# Fitting a minibinder to a DUF1795 domain

A protein surface that mixes oily and charged groups poses a double problem. A binder gains by shielding hydrocarbon from water, but any polar group buried along the way needs a new partner. Here the surface belongs to a DUF1795 domain-containing protein from Natronosporangium hydrolyticum, and the binder is a helical protein of 89 residues.

Target sequence: MTAGRGVTQYEHPSAAFMLSLPEQWERIEDIEGVALVAVEPPRGPWFRANVVVTIGQIEPGAPVTDWQDETLELLRQTLQEFVLIDVADGELAGAPARRTLAHHTIEDEEAVNAVVIEQWAVVAGGLGFTLTASVAALEYADYADLFYRVAAGFRPDPEFVP

Starting binder: MRRLIAIAYAFIDYLLFAMEHGLSPESLNKIKAAASKYIQMLERLKEESDEEDKKAIEAIIEFLSGEKETIDEEFLERLSERFKEILKA

Nothing here is measured in a laboratory: every structure, and every verdict on a change, is a computer prediction. Each trial alters the parent, meaning the best design so far. The first parent is the starting binder, which the model cannot place reliably on the target.

## 1. A6->L and F11->Y

Binder helix 1 receives a larger hydrocarbon at position 6 and a ring hydroxyl at position 11. Neither old residue has dependable contacts.

The variant is less likely to bind, by the model, and is discarded. Its placement remains uncertain, so contacts cannot explain the result.

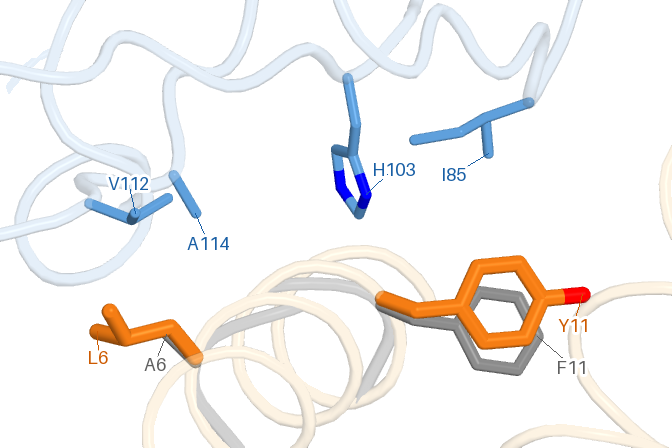
A6->L and F11->Y near target I85, H103, V112 and A114, with the old binder overlaid on the new pose, old side chains gray, new ones orange and target residues blue. Only one of the repeated predictions is pictured each time, with dashes for its possible hydrogen bonds; only those that persist from model to model count as bonds in the text.

## 2. A34->R

In binder helix 2, an alanine with no established partner becomes a long, positively charged arginine.

The modelled interface improves, and R34 is kept. The binder now has a defined position, with R34 lying against target L138 and E139 and forming salt bridges to E139 and D142. Pairing with these acids on a target helix probably anchors the binder, outweighing any repulsion from the target's nearby R43.

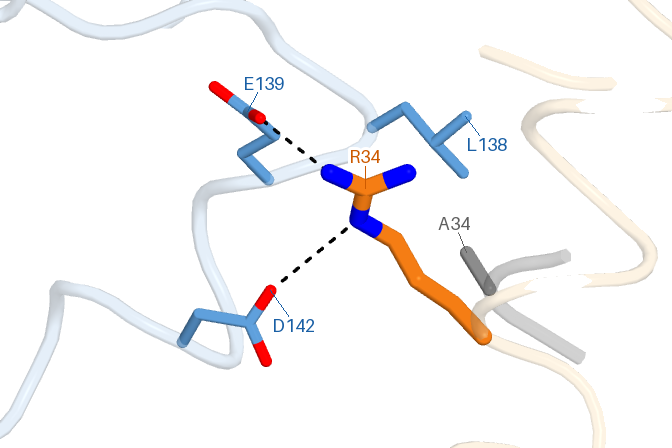
A34->R with target L138, E139 and D142.

## 3. D13->Y and K88->Q

D13, in binder helix 1, touches target H103 and hydrogen-bonds to it. K88, in helix 4, has no lasting contact.

By the model, this design is much more likely to bind, and both changes enter the parent. Y13 rests against V83 and H103 on the target's strands, while Q88 finds no regular partner. A broad ring plausibly covers this surface better than a small carboxylate, though the two changes share the result.

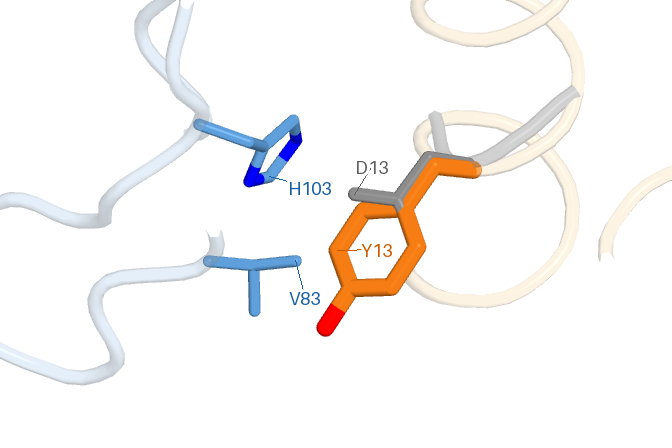
D13->Y with target V83 and H103.

## 4. Y14->V, H21->M and Y38->P

In binder helix 1, Y14 covers target A114, A137 and L138, and H21 grazes V112. In helix 2, Y38 touches A141 and hydrogen-bonds to the backbone of L138.

The modelled interface deteriorates sharply, and the parent stands. V14 no longer reaches A114, M21 has no stable contact, and P38 keeps A141 but loses the hydrogen bond. Binder F17 and K30 also part from target A114 and W46, respectively. Proline may distort helix 2, but no single change can be blamed.

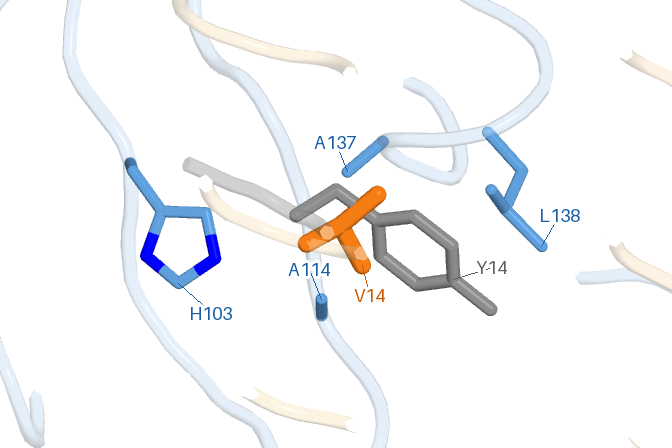
Y14->V with target H103, A114, A137 and L138.

## 5. A10->F

A10, in binder helix 1, only brushes target I85, H103, V116 and Y140.

With phenylalanine the binder is more likely to bind, by the model, and F10 is carried forward. The ring settles against those residues and L101, apparently filling a largely hydrophobic hollow. Its neighbors adjust: binder Y9 gains a hydrogen bond to H103, Y13 trades V83 for A114, and Y14 leaves A114.

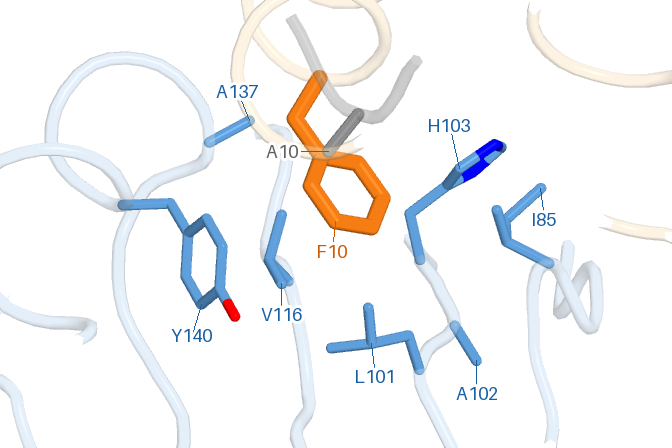
A10->F among target I85, L101, H103, V116 and Y140.

## 6. R2->I, F17->M and Q88->W

Binder R2 forms a salt bridge with target D86, and F17 lies across V112, N113 and A114. In this parent, Q88 touches I85 and hydrogen-bonds to the backbone of L84.

The modelled interface deteriorates, so none of these changes is kept. I2 has no steady partner, M17 shifts to T105, and W88 spreads over L84, I85 and D86 without the hydrogen bond. Binder Y14 picks up V112. The added hydrophobic contact may not repay the lost polar pairings.

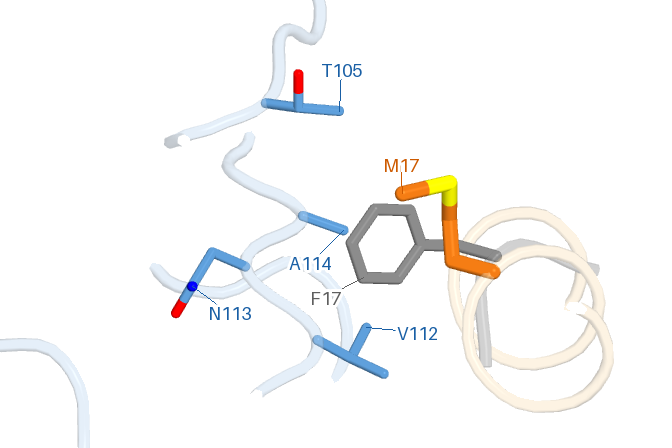
F17->M with target T105, V112, N113 and A114.

## 7. F11->A

The ring of F11, in binder helix 1, leans on target L138. Alanine cuts it back to a methyl group.

The model finds the variant less likely to bind, and F11 stays. A11 makes no lasting contact, which suggests that covering this leucine takes a longer reach.

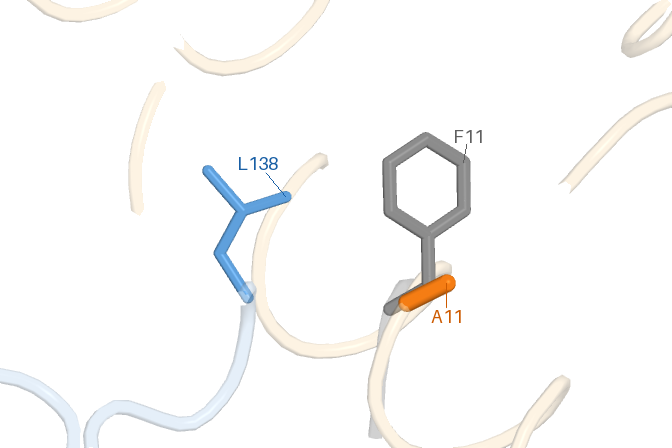
F11->A with target L138.

## 8. F11->R and K37->Q

The binder's contact between F11 and target L138 is altered again. Alongside it, helix 2 loses K37, which touches A141 and forms a salt bridge with D142.

Binding becomes far less likely, by the model, and the parent is retained. The binder has no reliable placement at all. Putting a charge beside leucine and removing one from beside aspartate could each contribute.

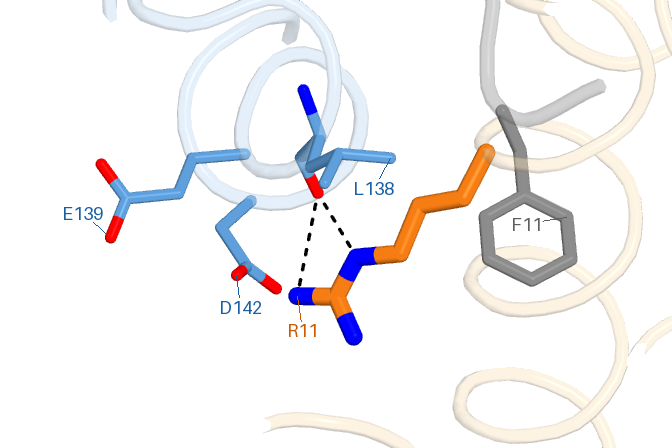
F11->R with target L138, E139 and D142.

## 9. Y14->L

Binder Y14 now touches only target L138. Leucine replaces its polar aromatic ring with branched hydrocarbon.

The modelled interface deteriorates greatly, and the change is dropped. L14 still meets L138, but binder F11 loses its hold on that residue, while K30 moves close to target R43 and pairs with E139. A flat ring at 14 may help seat its neighbors, although the contacts hardly explain so large a loss.

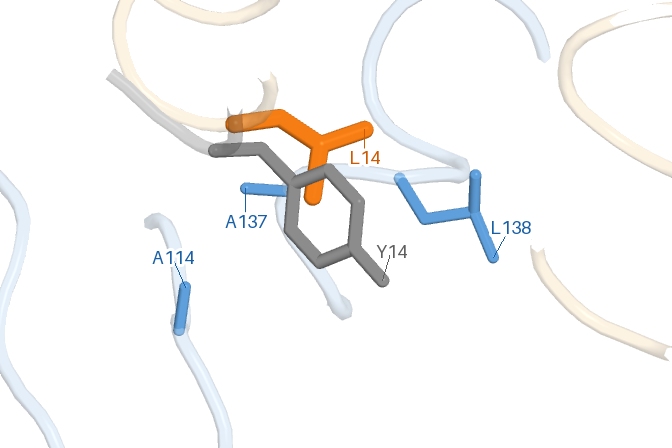
Y14->L with target A114, A137 and L138.

## 10. R34->L

Binder R34 lies along target W46 and L138 and bridges to E139 and D142. Leucine offers hydrocarbon without the charge.

By the model, the variant is far less likely to bind, so R34 remains. L34 has no steady contact, and the losses spread: binder Y9 gives up its hydrogen bond to H103, Y13 leaves A137, and K37 leaves A141. Arginine's reach and charge seem to steady both helices against the target.

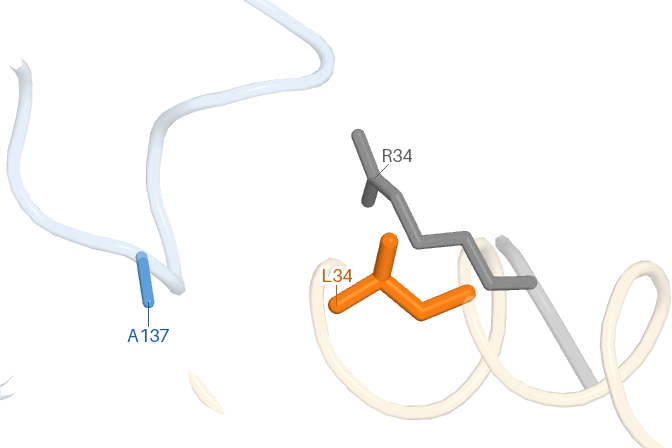
R34->L with target A137, the old binder overlaid on the new pose.

## 11. F10->V

Binder F10 occupies the hollow lined by target I85, L101, H103, V116 and Y140. Valine is also hydrophobic, but smaller.

The modelled interface deteriorates, and the parent keeps F10. V10 touches V116, A137 and Y140 but misses I85, L101 and H103, and binder Y9 loses H103 too. New contacts from binder I7 to A144 and Y14 to A114 do not compensate. As with alanine, the likely shortcoming is size.

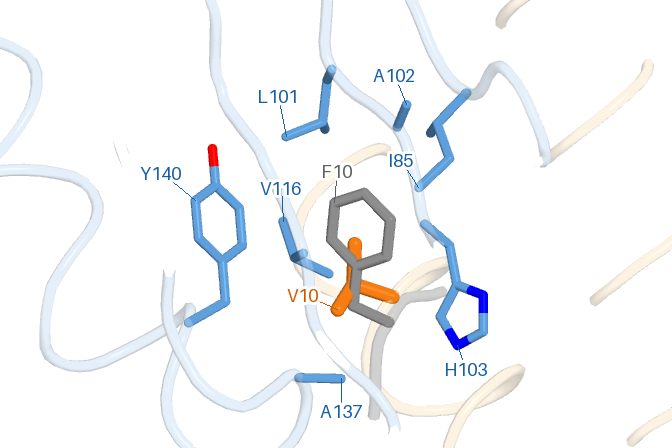
F10->V among target I85, L101, H103, V116, A137 and Y140.

## 12. Y13->S

Binder Y13 spans target H103, A114 and A137. Serine retains a hydroxyl but has no ring.

This variant is much less likely to bind, by the model, and is set aside. S13 has no regular partner, binder F17 loses N113 and K84 loses I85, though R3 gains A144. The ring probably matters because it reaches both the target's strands and its helix.

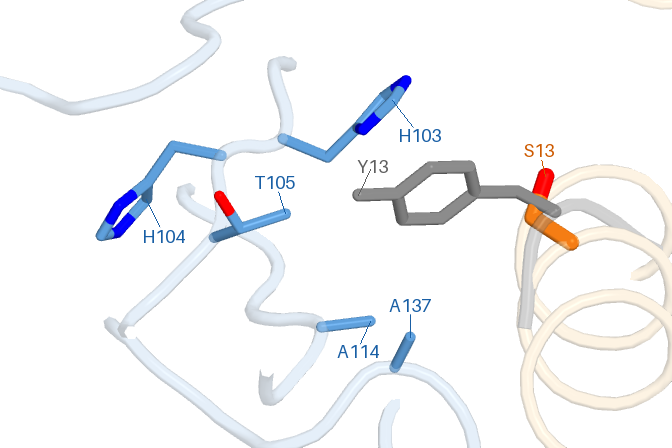
Y13->S with target H103, A114 and A137.

## 13. Y38->N

Binder Y38 touches target A141 and hydrogen-bonds to the backbone of L138. Asparagine can also form hydrogen bonds, at shorter range.

The modelled interface deteriorates severely, leaving the parent in place. The model can no longer position the binder with confidence. Tyrosine's length is probably needed to deliver a polar group to that backbone.

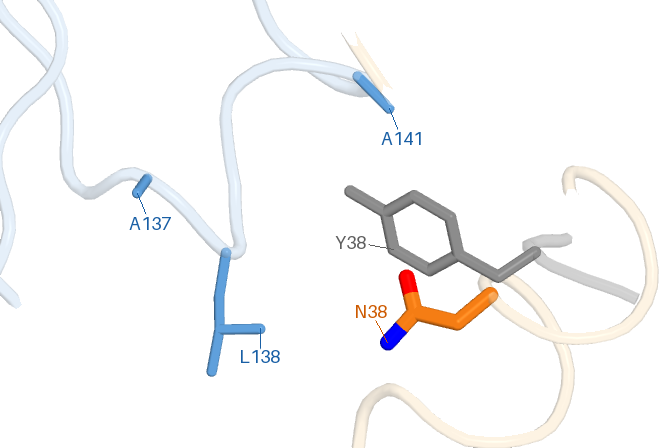
Y38->N with target A137, L138 and A141.

## 14. L87->R

L87, in binder helix 4, sits against target I85, one hydrocarbon on another.

With arginine, the model makes binding much less likely, and L87 is retained. R87 touches D86 instead, without forming a salt bridge. Binder K84 and Q88 also lose I85, and Q88 loses its hydrogen bond to L84, while Y38 gains a contact with L138. Leucine appears to hold the end of helix 4 against this strand.

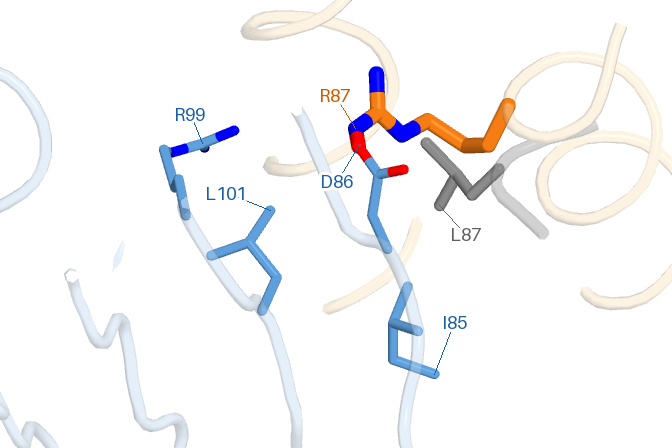
L87->R with target I85, D86, R99 and L101.

## 15. R2->T, F17->I and I31->S

Binder R2 pairs with target D86, F17 covers V112, N113 and A114, and I31, in helix 2, touches L138.

A large deterioration of the modelled interface follows, and the parent is unchanged. No dependable placement survives. The lost charge at 2, the new shape at 17 and the lost hydrocarbon at 31 cannot be separated.

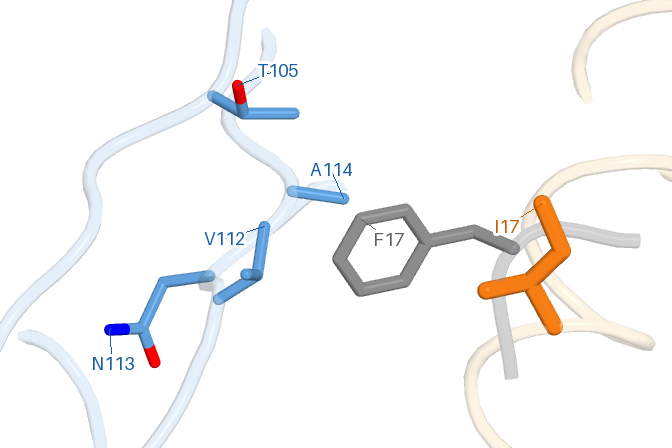
F17->I with target T105, V112, N113 and A114.

## 16. Y14->H, F17->V and S80->Y

Binder Y14 meets target L138, and F17 lies over V112, N113 and A114. S80, in helix 4, has no lasting contact.

The modelled interface improves, and all three changes enter the parent. H14 keeps L138, V17 keeps V112 and A114, and Y80 just reaches H103. Binder Y13 gains hydrogen bonds to H103 and the H104 backbone, and K30 gains one to the P45 backbone. Meanwhile F10 loses I85, and K37 and Y38 lose A141. Smaller neighbors may let Y13 settle into better hydrogen-bonding geometry, but the credit belongs to the set.

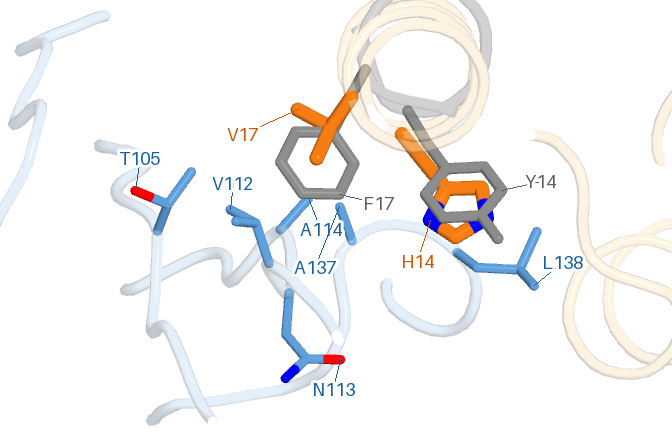
F17->V and Y14->H with target V112, N113, A114 and L138.

## 17. A6->I

A6, in binder helix 1, has no regular partner on the target. Isoleucine extends its reach.

By the model, the variant is about as likely to bind as the parent, which stays. I6 does touch target L101 and Y140, showing that added contact need not bring a predicted gain.

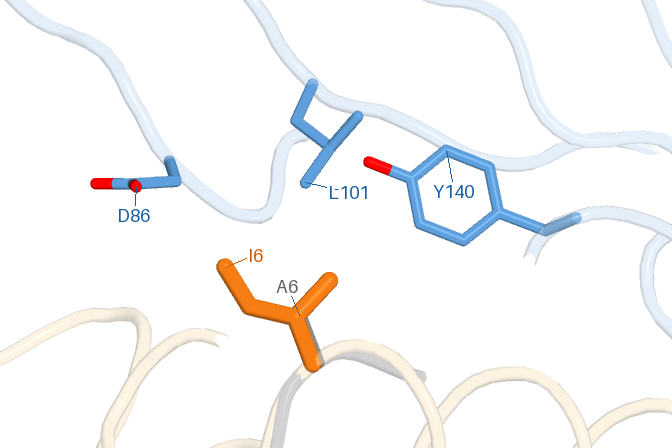
A6->I with target D86, L101 and Y140.

## The resulting design

The best design comes from trial 16 and carries A10->F, D13->Y, Y14->H, F17->V, A34->R, S80->Y and K88->Q. By the model, it is far more likely to bind than the starting binder, and its interface is predicted with confidence.

Final binder: MRRLIAIAYFFIYHLLVAMEHGLSPESLNKIKARASKYIQMLERLKEESDEEDKKAIEAIIEFLSGEKETIDEEFLERLYERFKEILQA

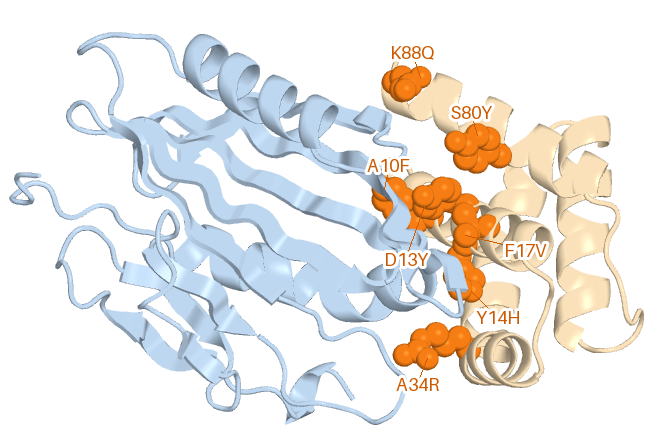
The whole final complex, with the target pale blue, the binder pale orange and side chains that differ from the start as orange spheres.

## What this target wants

The predictions favor aromatic rings along binder helix 1: F10 in the hollow formed by target L101, H103, V116 and Y140, Y13 across H103, A114 and A137, and F11 against L138. Position 14 fares best with a flat, polar ring, tyrosine or histidine. Valine serves at 17, at least alongside H14 and Y80.

On helix 2, the model favors a long positive side chain at 34, facing target E139 and D142, and tyrosine at 38 to reach the L138 backbone. On helix 4, it favors hydrophobic L87 against I85. Binder R2, R3 and K37 add salt bridges to D86, D145 and D142, respectively, though none is tested alone.

The predictions argue against shrinking the rings at 10, 11, 13 or 38, placing an aliphatic residue at 14, removing the charge at 34 or adding one at 87. They favor hydrocarbon where it fills a hollow or covers an oily side chain, and positive charge where an acid can meet it.